A binder at this site has to cover a shallow-looking mix of chemistries: helices that expose small alanines and greasy leucines among glutamates and arginines, and an adjoining loop with polar side chains and backbone groups of its own. Burying the nonpolar atoms is generally rewarding, but polar groups stripped of water need new partners. The target is a 2'-5' RNA ligase family protein from Roseobacteraceae, and the binder is a nanobody. Every structure and binding effect described here is inferred by computation, not observed.

Target sequence: MIVTLGFDARSFARLDAERQALFPDRGYRLPAHLTLFHHLPGARQDLVQSRLAVLAARTRPPRLAFSGIREIGGGQGSAYAVRSPALLRLRADLARLWAPWLTRQDRRAFRPHITVQNKVPHEEGRAAREALLSRFVPFRGTGTALILCHYRGGPWERAGEWPFGAP

Starting nanobody: QVQLQESGGGLVQPGGSLRLSCAASGREENIPSESWFRQAPGKEREFVATAIGEFDFTFYADSVQGRFTVSRDNAKNTVYLQMNSLKPEDTAVYYCAIRQKVPGGGREMYWGQGTQVTVSS

Predicted starting complex, target first:
């Protein structure tokens, strides 16, 4: 199971348009997303859903700062770096709760980001990243929900969405 | 179904110019990116240029930066590659490609058949 952060429609539309323009065709293609956990055990779905529901209801929508362009994939791609102290705290609380279930990938330091390109030849990746950097202006957004998805070998299948509490 | 046809290739002397065209048919509106790649004999296909969105975002391989320019005419569904100050190492088959959104989310990449550019020394 995968947990992502839903975010405001304006930020999504911008980032998804860039992802659709830049990401190579590698079979099924995903929309822009901010991943919190990549691999949670499917056998724990009821517990995960219950905790996401309780946490989201008690959490104000986190503010997001899209603060820069980050190299990923050893130079084969780019992501928008996201700064959000509230999101870091929310992710840390869930990581402590789910610690026995976390894979190595999900135990690493959480660095929120939204990938717009990966797995292209290095020269293409570098050129795209330089262009992204040259036009980059920091902008702000808002987290809207916690989202649970299943991976089924293709598109992510949405299993639930829990909006954050009132601001 | 999207179909792409490149044209404008040919034989040119070093220092000369060519303009390649890529005409698209059957494509959906709001294509998010259009790209040029090239492949010389015995070499892997390499990135040349990408244009994203109408007029806002273009990037180039280092080997062509400052000499090649990508542009588009959305009314004609055509992408252009203006190639100036051509060099023998630019000799290749040039391919245009587009990444188009498909129903159900995601995108597919469509390729043209290629057009030969020969820069003779």
């Amino acid at each position: 199971m995968i947990v992502t952060l839903g975010f405001d429609a304006r930020s999504f539309a911008r980032l998804d348009a860039e992802r659709q323009a830049l990401f190579p065709d590698r079979g099924y293609r995903l929309p822009a997303h901010l991943t919190l956990f990549h691999h949670l055990p499917g056998a724990r779905q009821d517990l995960v859903q219950s905790r996401l529901a309780v946490l989201a209801a008690r959490t104000r929508p986190p503010r997001l700062a899209f603060s820069g362009i980050r190299e990923i994939g050893g130079g084969q791609g780019s992501a928008y770096a996201v700064r959000s102290p509230a999101l870091l705290r929310l992710r840390a609380d869930l990581a402590r709760l789910w610690a026995p279930w976390l894979t190595r990938q999900d135990r690493r330091a959480f660095r929120p980001h939204i990938t717009v390109q990966n797995k292209v030849p290095h020269e293409e990746g570098r050129a795209a990243r330089e262009a992204l950097l040259s036009r980059f202006v920091p902008f702000r957004g808002t987290g809207t929900a916690l989202i649970l998805c299943h991976y089924r070998g293709g598109p992510w299948e949405r299993a639930g969405e829990w909006p954050f509490g009132a601001p | 179904q999207v179909q792409l046809q490149e044209s404008g290739g040919g034989l040119v002397q070093p220092g000369g110019s060519l303009r390649l065209s890529c005409a698209a048919s059957g494509r959906e509106e709001n294509i998010p990116s259009e790209s040029w790649f090239r492949q010389a004999p015995g070499k892997e296909r390499e990135f040349v240029a990408t244009a994203i969105g109408e007029f806002d975002f273009t990037f180039y391989a280092d080997s062509v930066q400052g000499r090649f320019t990508v542009s588009r005419d959305n009314a004609k569904n055509t992408v252009y590659l203006q190639m100036n100050s051509l060099k023998p190492e630019d000799t290749a088959v040039y391919y245009c490609a587009i990444r188009q959104k498909v129903p159900g989310g995601g995108r597919e990449m469509y390729w043209g058949q290629g057009t030969q550019v020969t820069v003779s020394s």

Numbering runs sequentially along each chain and follows no antibody scheme. Each trial places substitutions in the template, the best design so far, and is judged against it.

The first trial is R99K+G105F+E108R, all in CDR3. Binder Arg99 forms a salt bridge with target Glu124, Gly105 has no steady contact, and Glu108 grazes target Asp25. It seems from the prediction that this set is favorable to binding, and it becomes the template. Lys99 trades the salt bridge for hydrogen bonds to the backbone of target Ala21, Leu22 and Phe23, while Phe105 brushes target Arg29 and Arg108 brushes Asp25. A lysine amine plausibly suits the carbonyls exposed where a helix ends, though no single substitution can take the credit.

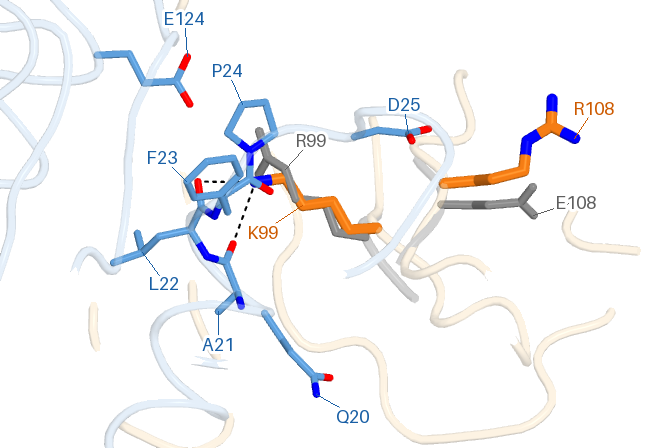
R99K and E108R near target Ala21, Leu22, Phe23, Asp25 and Glu124, with old side chains gray, new ones orange and target residues blue. These views use one predicted model apiece and draw its polar contacts as dashes; only those that persist from model to model count as bonds in the text.

Next comes P32L+F55G+R107Q. Pro32 in CDR1 rests on target Ala21, Phe55 in CDR2 on Ala17 and Glu18, and Arg107 in CDR3 on Gln20. The predicted interface is about as good as that of the template, which stays. Leu32 moves to target Gln20, and Gln107 bonds to the Gln20 backbone and meets Asp25. Gly55 makes no lasting contact, and binder Ser33 loses its hold on Ala21, so gains and losses may cancel.

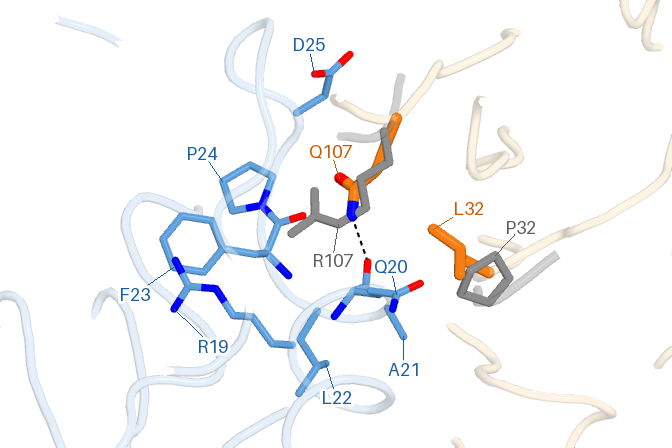
R107Q and P32L beside target Gln20, Ala21 and Asp25.

In S33I+F55L, the outgoing Ser33 touches target Ala21 and hydrogen-bonds to its backbone, while Phe55 covers Ala17 and Glu18. The computed binding outlook is positive, and both substitutions are carried forward. Ile33 keeps the Ala21 contact without the hydrogen bond, and Leu55 covers the same two residues as the ring did. Aliphatic side chains may simply fit this alanine-bearing helix face more snugly.

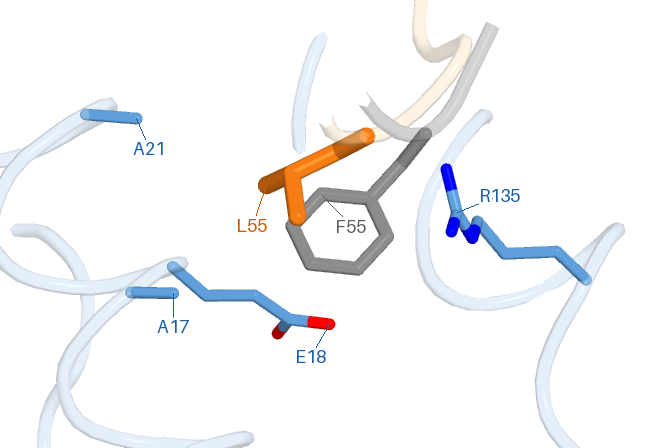
F55L with target Ala17, Glu18, Ala21 and Arg135.

F105Y adds one hydroxyl. In the current template, Phe105 lies against target Gly27 and shares a backbone-to-backbone hydrogen bond with Tyr28. Introduced into this binder, F105Y is a predicted improvement, and it joins the template. Tyr105 keeps both interactions, and also leans on target Asp25 and hydrogen-bonds to it. The likely benefit is that a ring already lying along the loop gains a polar anchor.

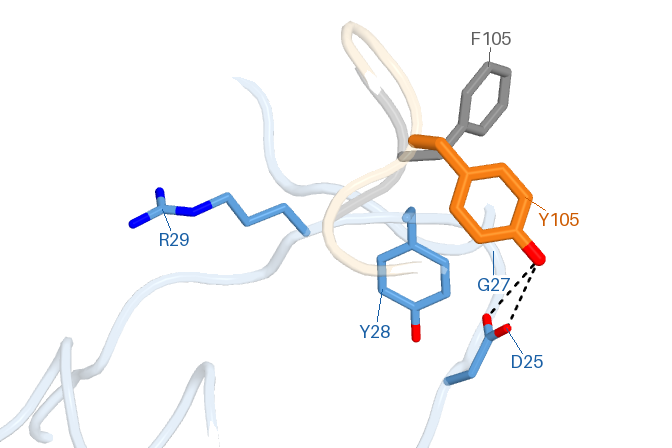
F105Y beside target Asp25, Gly27, Tyr28 and Arg29.

G104Y+Y105F+G106R changes that tyrosine and both its neighbors. Binder Gly104 has no steady contact, Tyr105 holds target Asp25, Gly27 and Tyr28, and Gly106 skims Tyr28 and Arg29. With these substitutions included, the binder is expected to fall far below the template. Tyr104 finds no partner, Phe105 only grazes target Arg29, and Arg106 grazes Gly27 and Arg29. Beyond the missing hydroxyl, replacing the glycines may deny CDR3 the shape that seats the ring.

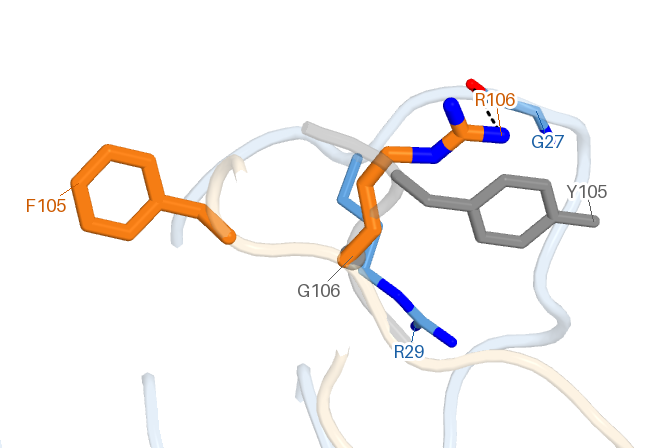
Y105F and G106R near target Gly27 and Arg29, with the old binder laid onto the new pose.

The next trial is I33V+L55I+Y105N. Ile33 sits on target Ala21; Leu55 covers Ala17 and Glu18 and now has a backbone hydrogen bond to Arg135; Tyr105 lies along the Asp25 loop. In this model, the set appears to leave the binder worse at binding. Val33 retains its contact, Ile55 loses Ala17, and Asn105 merely brushes target Tyr28 and Arg29. Asparagine is polar but probably too short to stand in for tyrosine, although the other substitutions may share the cost.

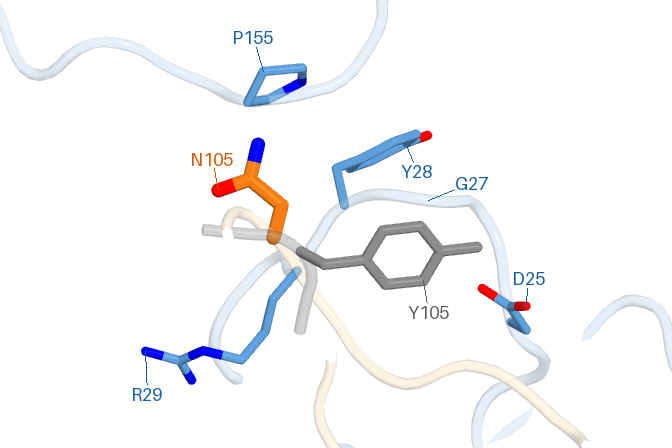
Y105N with target Asp25, Gly27, Tyr28 and Arg29.

G106R is then tried alone, replacing the glycine that skims target Tyr28 and Arg29. It seems, by prediction, strongly unfavorable to binding. Arg106 meets target Gly27 and bonds to its backbone, but binder Tyr105 leaves Asp25 and Gly27 for target Gln20 and Pro31. A new side chain can apparently make contacts of its own while displacing a more valuable neighbor.

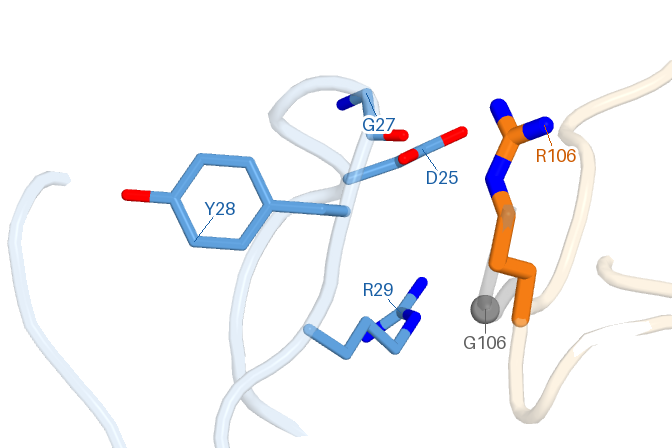
G106R near target Asp25, Gly27, Tyr28 and Arg29.

F59Y alters a CDR2 ring that lies on target Leu22, Ala127, Ala128 and Ala131. The modelled interface is likely equal to the template's, and the substitution is not kept. Tyr59 retains these contacts except Ala131 and gains no hydrogen bond. The hydroxyl seems to be tolerated without finding useful work.

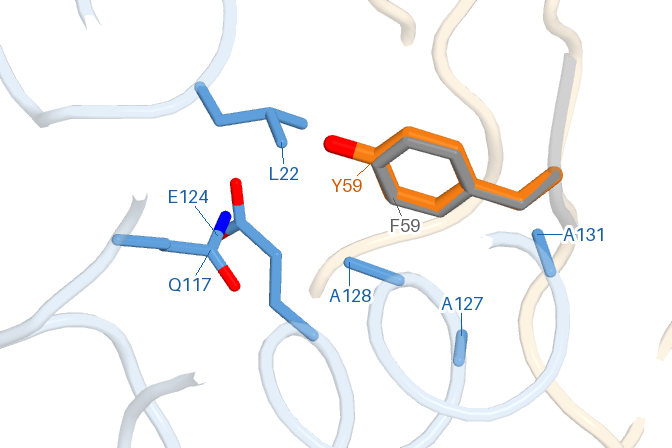
F59Y against target Leu22, Ala127, Ala128 and Ala131.

F57Y makes the same chemical change nearby, where Phe57 touches target Leu22, Ala131, Leu132 and Arg135. The computed outlook for binding is sharply negative. Tyr57 hydrogen-bonds to target Glu18 and keeps Leu132 and Arg135, but loses Leu22 and Ala131. Accommodating the hydroxyl probably shifts the ring off its nonpolar seat, a loss the new bond does not repay.

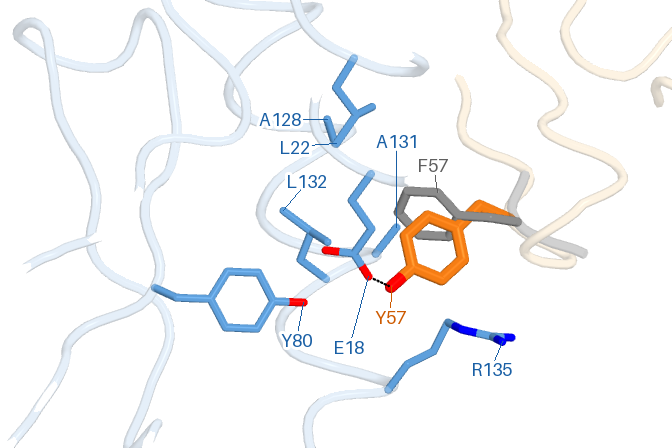
F57Y among target Glu18, Leu22, Ala131, Leu132 and Arg135.

K101Q replaces a CDR3 lysine that has no steady contact with the target. Introduced into this binder, it is a predicted setback. Gln101 only grazes target Arg29, so the contacts do not explain the result. An effect on loop shape or long-range charge attraction is possible.

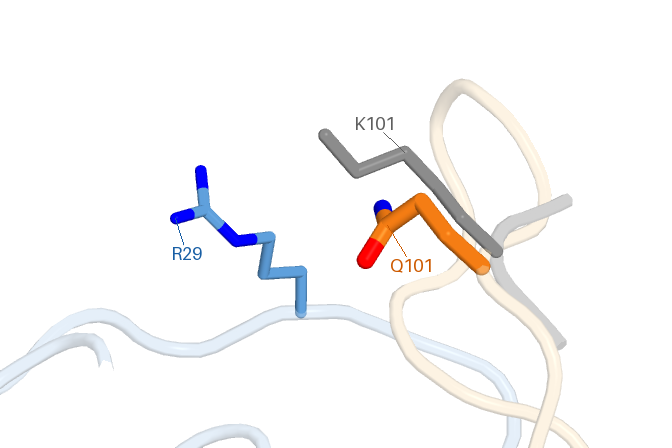
K101Q near target Arg29.

In D56T+F57I+Y105L, the outgoing Asp56 brushes target Arg135, Phe57 spans Leu22, Ala131, Leu132 and Arg135, and Tyr105 holds the Asp25 loop. As long as this set is included, the binder is expected to underperform the template. Thr56 still brushes Arg135, Ile57 keeps only Arg135, and Leu105 skims the target loop. Binder Arg108 gains a salt bridge to Asp25, evidently not enough. Hydrophobicity alone seems a poor replacement for the reach of the rings, though their shares cannot be separated.

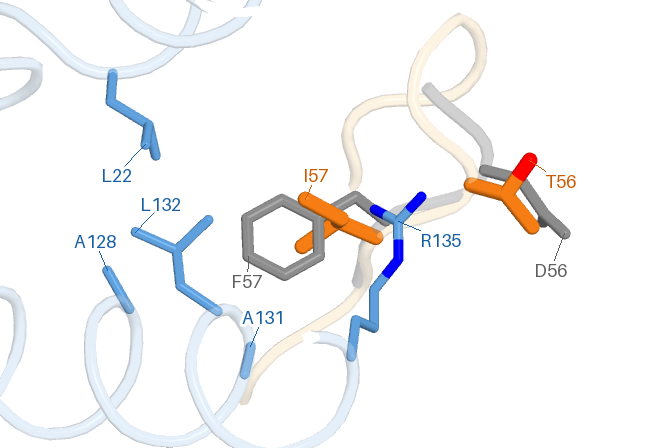
F57I and D56T near target Leu22, Ala131, Leu132 and Arg135.

L55F restores the starting residue where Leu55 covers target Ala17 and Glu18 and bonds through its backbone to Arg135. In this model, it appears to weaken binding. Phe55 keeps Ala17 and Glu18 and adds Ala21, but the Arg135 bond disappears. The bulkier ring may hold CDR2 in a less suitable position, and this isolated reversal suggests that leucine contributed to the gain from S33I+F55L.

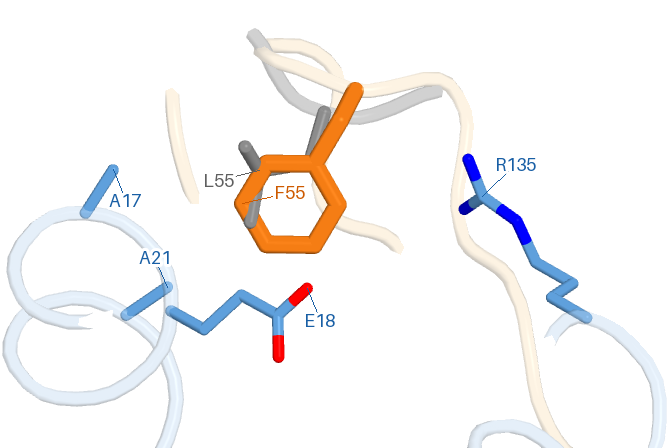
L55F with target Ala17, Glu18, Ala21 and Arg135.

E54W changes the adjacent CDR2 residue, a glutamate in slight contact with target Ala17. The prediction is that it is very unfavorable to binding. Trp54 settles on target Ala17 and Ala21, while binder Leu55 loses Ala17. The indole may crowd its neighbor, and removing the carboxylate may carry a cost of its own.

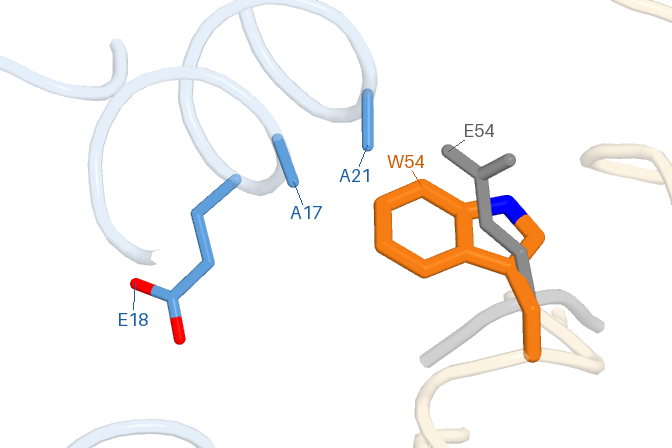
E54W against target Ala17, Glu18 and Ala21.

Next is I33T+G106R+R107Q. Ile33 rests on target Ala21, Gly106 skims Tyr28 and Arg29, and Arg107 lightly touches Gln20, Ala21 and Asp25. The predicted interface is worse than the template's. Thr33 hardly reaches Ala21, Arg106 lies on target Tyr28, and Gln107 meets Asp25 and hydrogen-bonds to Arg29. Binder Tyr105 again loses Asp25 and Gly27, which probably outweighs these additions.

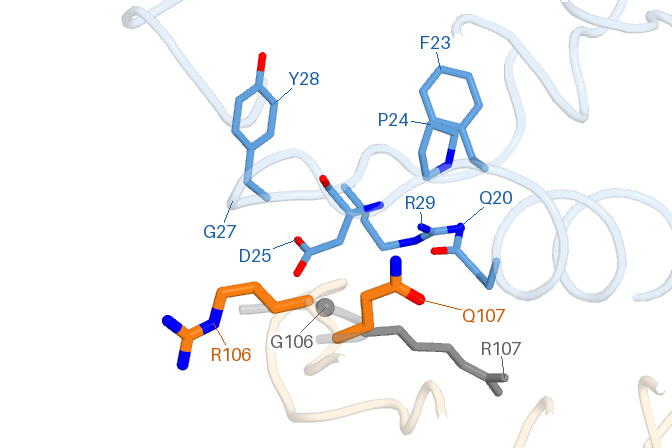
R107Q and G106R beside target Asp25, Gly27, Tyr28 and Arg29.

G104Y+R107Q replaces a glycine with no steady contact and the arginine that grazes target Gln20, Ala21 and Asp25. Its computed binding outlook is strongly negative. Tyr104 remains without a partner, and Gln107 touches Asp25 and bonds to target Arg29. Binder Tyr105 loses Asp25, and Lys99 comes near the like charge of Arg29. Both designs containing Tyr104 fare very poorly, hinting that this position matters for loop shape, though it is never changed alone.

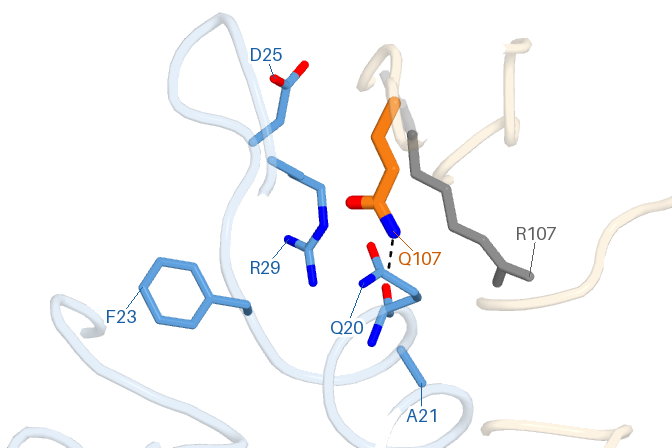
R107Q near target Gln20, Ala21, Asp25 and Arg29.

E54V puts a small nonpolar residue in place of the glutamate that brushes target Ala17. Introduced here, it is a modelled setback for binding. Val54 makes no steady contact, and the distant backbone bond between binder Tyr105 and target Tyr28 is lost. Since both small and large nonpolar replacements do worse, glutamate's charge or polarity may matter in a way its contacts do not show.

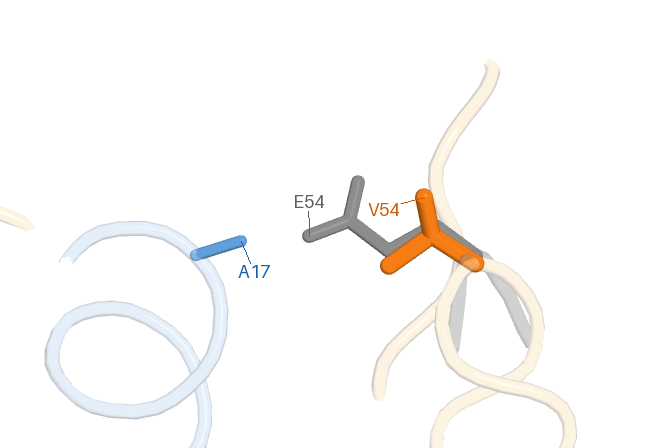
E54V near target Ala17.

G106R+R107Q changes two residues in light contact with the target, Gly106 at Tyr28 and Arg29, and Arg107 at Gln20, Ala21 and Asp25. With this pair included, the binder is expected to trail the template. Arg106 stays peripheral, while Gln107 touches Asp25 and hydrogen-bonds to Arg29 and the Gln20 backbone. Binder Tyr105 once more loses Asp25 and Gly27. The drop is smaller than with G106R alone, so glutamine may compensate in part.

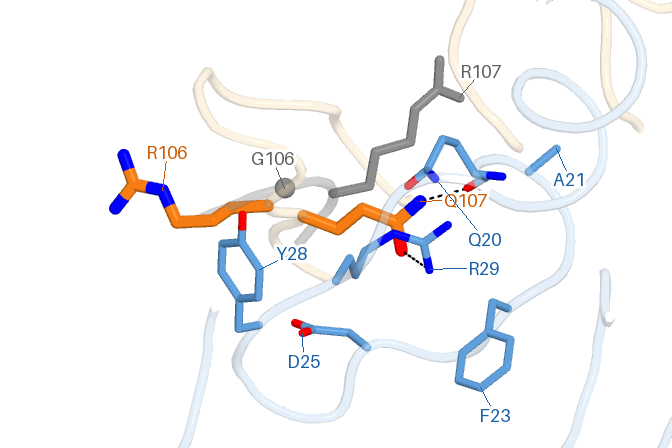
R107Q and G106R with target Gln20, Asp25, Tyr28 and Arg29.

R107Q+M109T pairs the same replacement of the lightly engaged Arg107 with a change at Met109, which lies against target Asp25 and bonds to it through the backbone. In this model, the pair appears to leave the binder worse at binding. Gln107 rests on target Gln20, and binder Lys99 gains a bond to the Gln20 backbone. Thr109 keeps its backbone bond but no longer lies against Asp25, so methionine's length may be useful, although neither substitution is isolated.

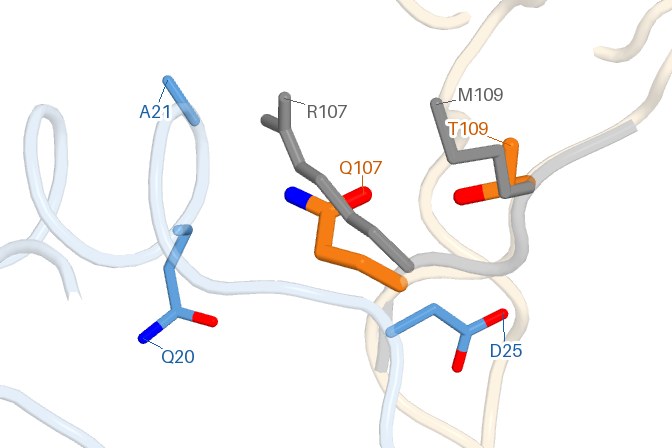
R107Q and M109T near target Gln20, Ala21 and Asp25.

The best design overall is the template left by the fourth trial, carrying S33I+F55L+R99K+G105Y+E108R relative to the start. It is predicted to bind far better than the starting nanobody, with moderate confidence in the modelled interface.

Final nanobody: QVQLQESGGGLVQPGGSLRLSCAASGREENIPIESWFRQAPGKEREFVATAIGELDFTFYADSVQGRFTVSRDNAKNTVYLQMNSLKPEDTAVYYCAIKQKVPGYGRRMYWGQGTQVTVSS

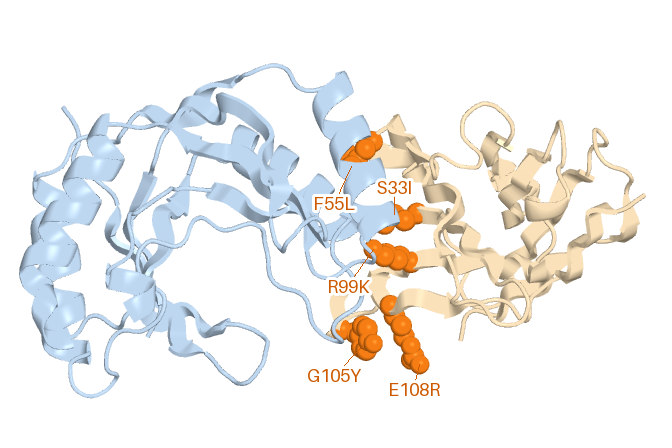
The whole final complex, with the target pale blue, the binder pale orange and the side chains that differ from the start as orange spheres.

For this target, the predictions favor nonpolar cover on the helices and well-placed hydrogen bonds along the loop. Binder Phe57 and Phe59 span the patch around target Leu22, Ala128, Ala131 and Leu132; position 57 does best with a plain phenyl ring, while 59 also accepts tyrosine. Ile33, Ile52 and Leu55 supply aliphatic cover from target Ala17 to Leu22, with leucine preferred to phenylalanine at 55. In the framework, Phe47 meets target Glu124 and Asp62 pairs with Arg126, though neither is varied.

Along the target loop, the favored arrangement has binder Lys99 bonding to the backbone of Ala21 and Phe23, Met109 against Asp25, and Tyr105 lying on Gly27 while bonding to Asp25 and Tyr28. The predictions argue for keeping Glu54, Lys101 and the glycines at 104 and 106, despite their scant contacts. They argue against a hydroxyl at 57, nonpolar residues at 54, and any new CDR3 contact that comes at the price of Tyr105's hold on Asp25.